User: The target is a UbiD family decarboxylase from Alphaproteobacteria, possibly a single domain of it.

Target sequence: MPPEACSYRIAVLSIAKRYAGQARRVMLGLWSLLPQFTYTKLLIVVDEDINVRSWDDVMWAVATRSDPSRDLVAINDTPIDYLDFASPKSGLGGKLGIDATTKIAPEVDREWGQVLAMDPAVAARVDEIWGRLGLDVNHLKGTA

Starting binder: DSKISVKYFVDDDGTAVVYFVDVDDDDKDDDDDGRIHFAMVFDGGGEVDEDFLRNLARFLKSDADFADDDDDDD

Predicted complex (target, then binder):
Amino acid sequence: MPPEACSYRIAVLSIAKRYAGQARRVMLGLWSLLPQFTYTKLLIVVDEDINVRSWDDVMWAVATRSDPSRDLVAINDTPIDYLDFASPKSGLGGKLGIDATTKIAPEVDREWGQVLAMDPAVAARVDEIWGRLGLDVNHLKGTA
Amino acid sequence: DSKISVKYFVDDDGTAVVYFVDVDDDDKDDDDDGRIHFAMVFDGGGEVDEDFLRNLARFLKSDADFADDDDDDD
């Protein structure tokens, strides 16, 4: 049986992005102020419009709203569950945070809205088709 | 007296999904569309401690309040 007060290994959190550096501040707070996150190796922070129950949506946010050169927090030699066999030392390992929230100045020095945008009519057709494919694909994968 | 309503689900592999809704408004105005939604997914046992959830919700609400503190409330 797992130990008492099992700590979480992976968490995805949606927040209402309000200020620059917010995702990092929240990650640091979760890791250091809430004992239940002591062993959490991976934190992904996304905007409130992201469905945290959908890995596709979370990974979309990671792909489109994060850049590894800006948006990673990596901390070595932090407390890790001694039962976590992936850790490099018993009881010590790394933490990784991914800030997949919308970036606002000064987190970015270019216009954020320069993300490639589809023609709205094309985007609506693509969304309709992918919605159907997503339902069908999820159903097929659920049988696997 | 502010209350955080918490809903959570734990799937078969122990993954928990937690929703935090701030629905406690003593005056019960129709201004409850100002509720705060945080959503979190994490792996954890099949059991979610209410004190943990309350502390987590309090921390997240504190961050939301910090974000809104620009002298409007002072």

All structures and changes in binding here are predictions, not measurements.

In the binder's third strand, F38 only grazes target S14. Could F38->Y give the binder a tighter hold?

Reply: Yes, a tighter hold is predicted, and this becomes the incumbent. Y38 packs against target L13 and I15, while binder H37 gains a backbone hydrogen bond with target A16. Tyrosine probably seats the strand better, although its hydroxyl has no evident partner.

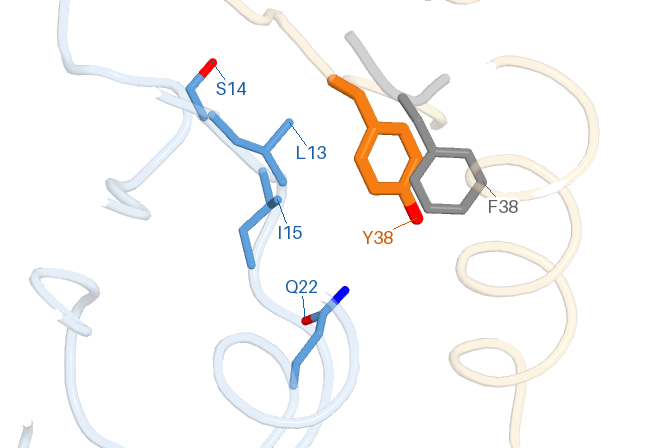
F38->Y beside target L13, S14, I15 and Q22, with the old side chain gray, the new one orange and the target blue. Each close-up shows one of several predicted models, with close polar atoms joined by dashes; the text follows the consensus of the predictions, so the two can differ.

User: Binder M40 rests on target L13, L30 and F37, G46 hydrogen-bonds to target S7, and L56 touches target L34. Does M40->Y/G46->Y/L56->F strengthen binding?

Reply: No, predicted binding gets far weaker, and the incumbent stays. No reliable bound arrangement emerges. Three added rings may overcrowd the interface, but no single mutation can be blamed.

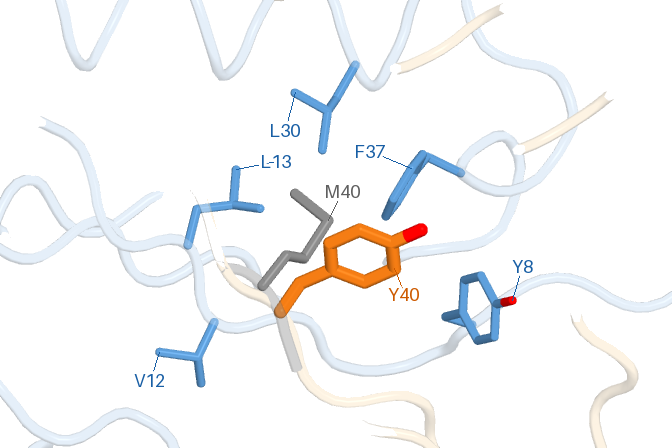
M40->Y with target Y8, V12, L13, L30 and F37.

User: Tell me plainly whether Y38->W/M40->I/F52->Y helps or harms. Binder Y38 and M40 share target L13, and F52 lies against target Y8, Q36 and F37.

Reply: It harms predicted binding, so it is dropped. W38 keeps target I15 but loses L13, I40 loses L30, and Y52 trades Y8 and F37 for C6 and a hydrogen bond to Q36. The backbone bond to target A16 also goes. Together, the new shapes seem to fit the hydrophobic surface less well.

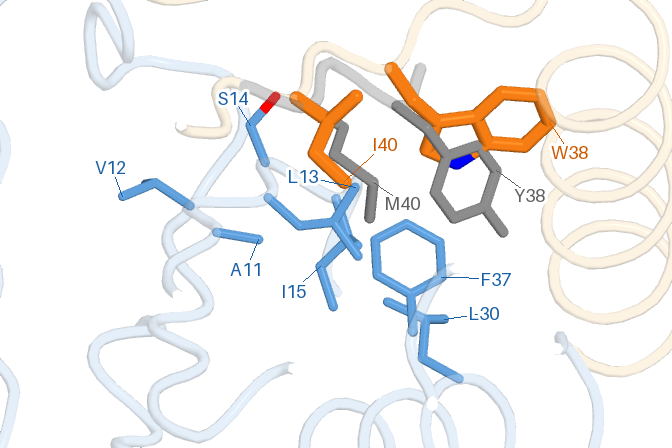
M40->I and Y38->W with target A11 through I15, L30 and F37.

User: In the binder's first helix, D63 hydrogen-bonds to target Y19 and Q22, forms a salt bridge with R25 and touches V26. Could D63->S tighten the hold?

Reply: No, the model gives a looser hold, and D63 stays. Serine keeps only the bonds to target Y19. Short and neutral, it apparently cannot replace a carboxylate that serves several polar partners at once.

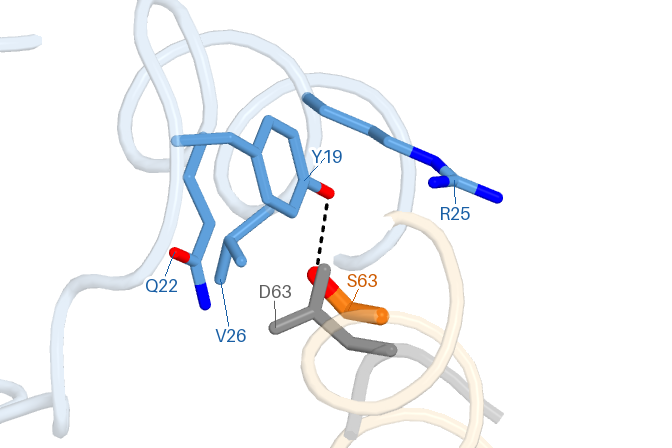
D63->S with target Y19, Q22, R25 and V26.

User: Binder H37 hydrogen-bonds to target S14, touches I15 and E48, and pairs with the A16 backbone. Does H37->R strengthen binding?

Reply: Yes, binding is predicted to strengthen, making this the incumbent. Yet R37 keeps only the backbone bond to target A16 and sits near the like charge of target R18. The contacts do not explain the gain.

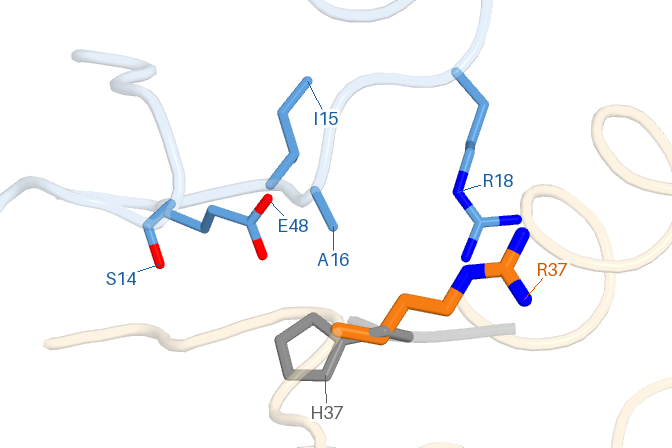
H37->R with target S14, I15, A16, R18 and E48.

User: Binder V41 pairs with the backbone of target V12 and packs against V52. Does V41->R help or harm?

Reply: Neither, really, in the prediction, so V41 stays. Arginine retains those contacts, reaches target W55 and hydrogen-bonds to the backbone of V52 and R53. The cost of placing a charge among hydrophobic residues may cancel the extra reach.

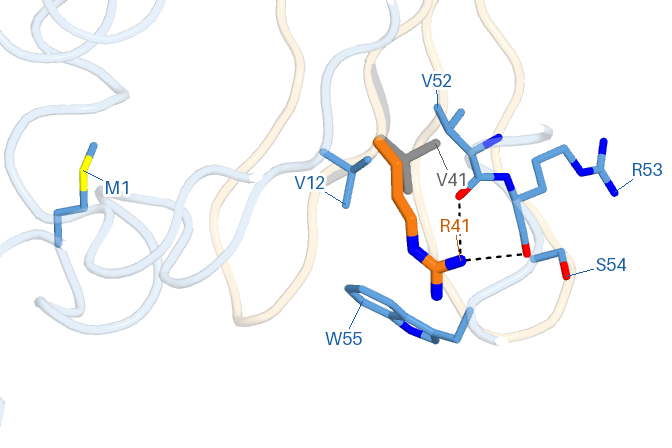
V41->R with target M1, V12 and V52 through W55.

User: Binder F42 packs on target Y8, N55 brushes target L34 and Q36, and D68 forms a salt bridge with target R18. Could F42->L/N55->Q/D68->N give a tighter hold?

Reply: No, the computed hold stays similar, and the incumbent stands. L42 adds target F37, Q55 remains peripheral, and N68 gives up the salt bridge. Gains and losses may balance, or each may matter little.

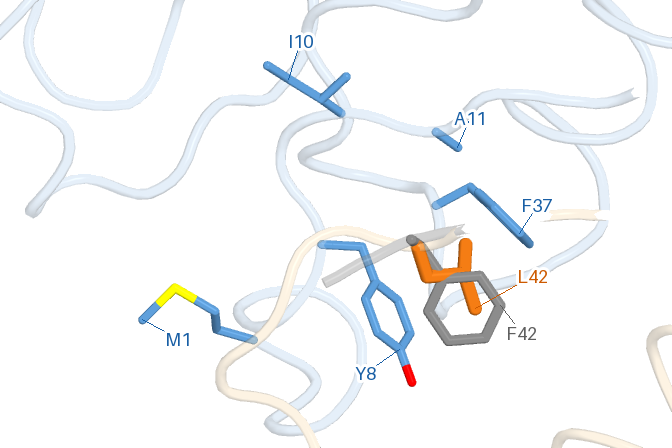
F42->L with target M1, Y8, I10, A11 and F37.

User: Binder F9 touches target L140, F66 lies on target Y19 and R25, and D68 pairs with target R18. Does F9->E/F66->R/D68->S strengthen binding?

Reply: No, predicted binding weakens, and the set is discarded. E9 gains a salt bridge with target R53, but S68 loses the one with R18. R66 leaves target Y19 and brings its positive charge next to R25. Repulsion and lost aromatic packing are plausible causes, though neither is isolated.

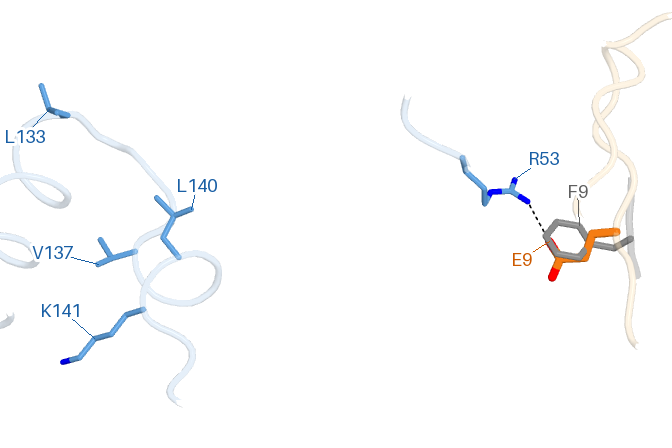
F9->E with target R53, L133, V137, L140 and K141.

User: Binder Y38 packs against target L13 and I15. Tell me plainly whether the reversal Y38->F helps or harms.

Reply: It harms modelled binding, so tyrosine stays. F38 only skims target L13, S14 and I15, and binder R37 loses its backbone bond to target A16. This mirrors the first round, supporting the idea that tyrosine settles this end of the strand.

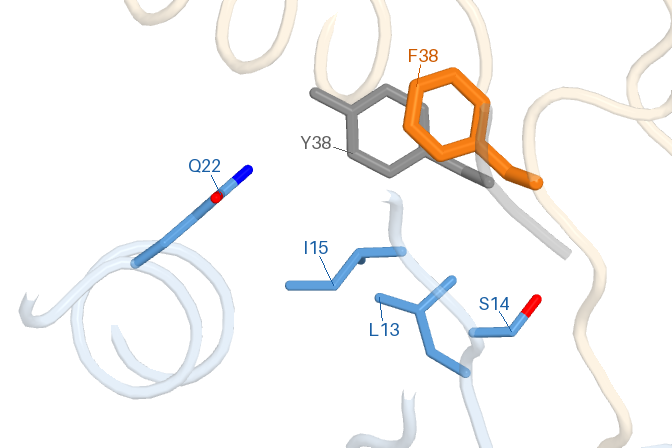
Y38->F with target L13, S14, I15 and Q22.

User: D70, in the binder's second helix, has no lasting contact with the target. Could D70->L tighten the hold?

Reply: No, the expected hold is similar, and D70 remains. Leucine does reach target Y19, but a contact at the rim probably buries too little surface to matter.

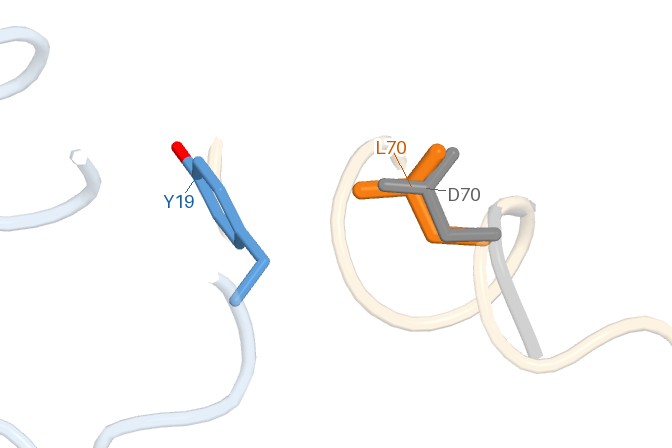
D70->L with target Y19.

User: Binder V17 touches target R53, D43 grazes target Y8 and I10, and D63 engages target Y19, Q22, R25 and V26. Does V17->L/D43->V/D63->T strengthen binding?

Reply: No, the prediction is weaker binding, leaving the incumbent in place. L17 still touches target R53, and V43 makes backbone bonds with target R9 and I10. T63 stays near its partners but cannot form the R25 salt bridge. That loss echoes serine's, although the other mutations may contribute and the backbone bond to target A16 also disappears.

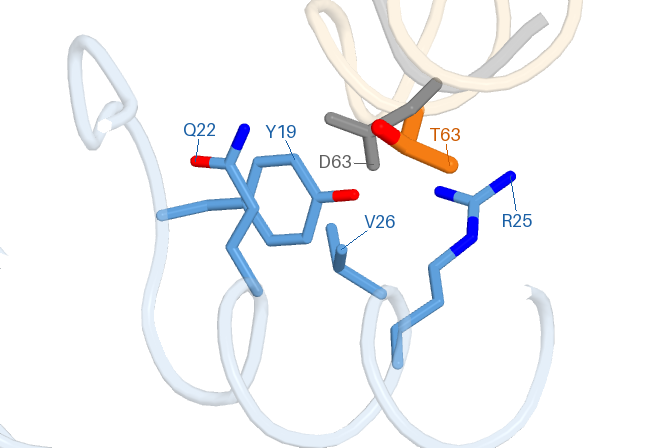
D63->T with target Y19, Q22, R25 and V26.

User: Binder T15 makes no stable target contact, V41 meets target V12 and V52, and F42 meets target Y8. Does T15->N/V41->M/F42->L help or harm?

Reply: It helps, by prediction, and becomes the incumbent. N15 stays clear of the target. M41 keeps its backbone bond and packs against target V12, V52 and W55, while L42 touches target Y8, A11 and F37. Methionine offers arginine's reach without the charge, which may suit this patch, but the credit belongs to the set.

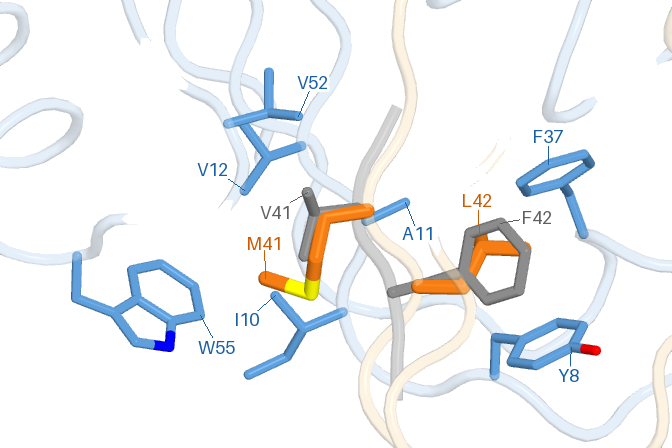
V41->M and F42->L with target Y8, I10, A11, V12, F37, V52 and W55.

User: Binder G46 now lacks a steady partner, D63 has its polar network around target R25, and F66 covers target Y19 and R25. Could G46->K/D63->G/F66->N give a tighter hold?

Reply: No, a far looser hold is predicted, and the incumbent is kept. The binder shifts. K46 meets target A5, C6 and Y8, but G63 retains only a backbone bond to target Y19, and N66 hardly reaches R25. Removing both carboxylate and ring likely unmoors this end of the helix.

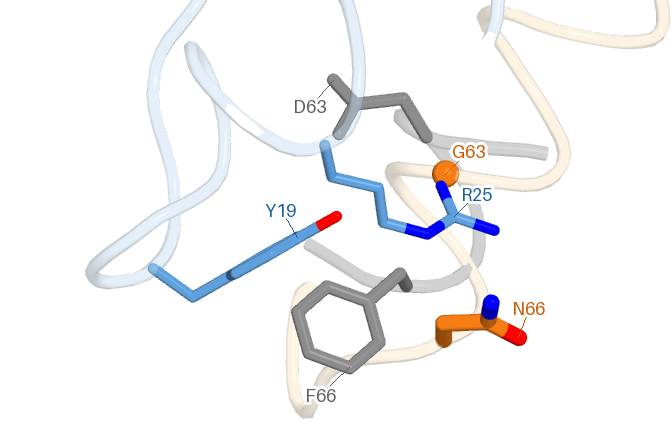
D63->G and F66->N with target Y19 and R25, the old binder laid onto the new pose.

User: Binder M40 packs against target L13 and F37. Does M40->R strengthen binding?

Reply: No, computed binding is far weaker, so M40 stays. The model finds no convincing placement for the binder. This hydrophobic site probably cannot accommodate a buried charge.

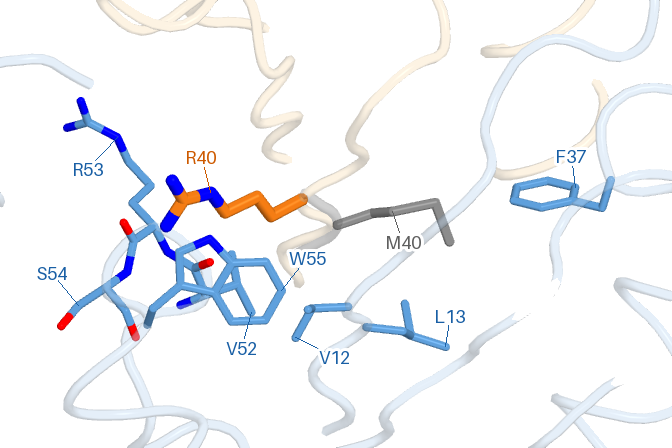
M40->R laid onto the earlier pose, with target V12, L13, F37 and V52 through W55.

User: Binder D1 and I4 make no persistent target contacts, while D68 still pairs with target R18. Tell me plainly whether D1->G/I4->F/D68->N helps or harms.

Reply: It helps predicted binding and becomes the incumbent. None of the new residues steadily touches the target, and the R18 salt bridge is gone. The contacts leave the gain unexplained, but that bridge appears dispensable.

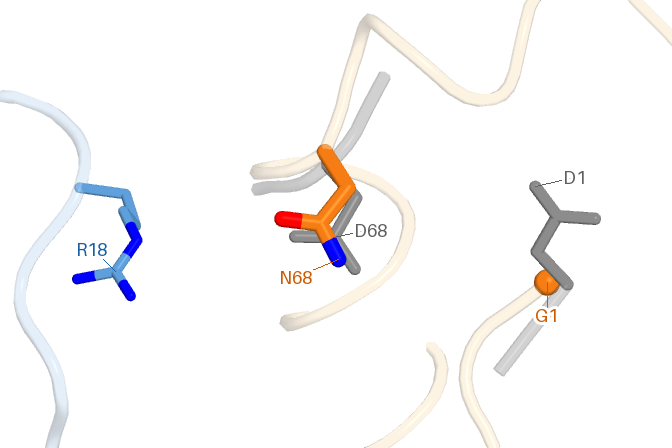
D68->N and D1->G, with target R18.

User: Y8, in the binder's first strand, has no steady target contact. Could Y8->E tighten the hold?

Reply: No, the predicted hold stays similar, and Y8 is retained. The binder's position shifts, but E8 finds no lasting partner either, which may be why little changes.

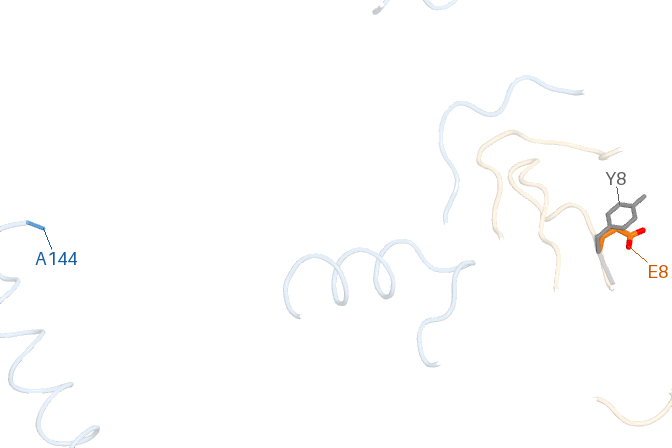
Y8->E with target A144.

User: Which design comes out best, and what does this target want?

Reply: The best carries D1->G/I4->F/T15->N/H37->R/F38->Y/V41->M/F42->L/D68->N. It is predicted to bind far better than the start, with a confidently modelled interface.

Final binder: GSKFSVKYFVDDDGNAVVYFVDVDDDDKDDDDDGRIRYAMMLDGGGEVDEDFLRNLARFLKSDADFANDDDDDD

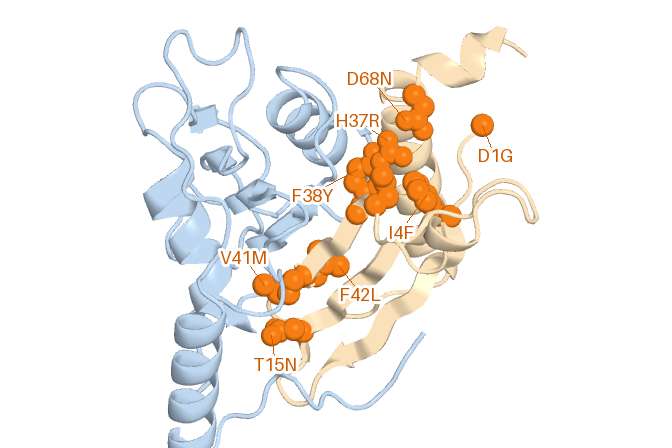
The final complex, with the target pale blue, the binder pale orange and side chains that differ from the start as orange spheres.

The predictions favor a binder strand whose residues 37, 39, 41 and 43 pair with the backbone of target A16, S14, V12 and I10. Along it, they prefer tyrosine at 38 against target L13 and I15, and methionine at 40 against L13, L30 and F37. Arginine beats histidine at 37 for unclear reasons, while M41 and L42 are supported only as part of a set.

On the binder's helix, F52, L56 and F59 cover the target's hydrophobic surface from V26 to F37, though F59 is never varied. Aspartate is favored at 63, facing target Y19, Q22 and R25, with F66 alongside.

The predictions argue against a positive charge at 40, neutral replacements at 63 and, less certainly, polar residues at 66 or several bulky additions at once. An extra rim contact or salt bridge does not by itself promise a better design.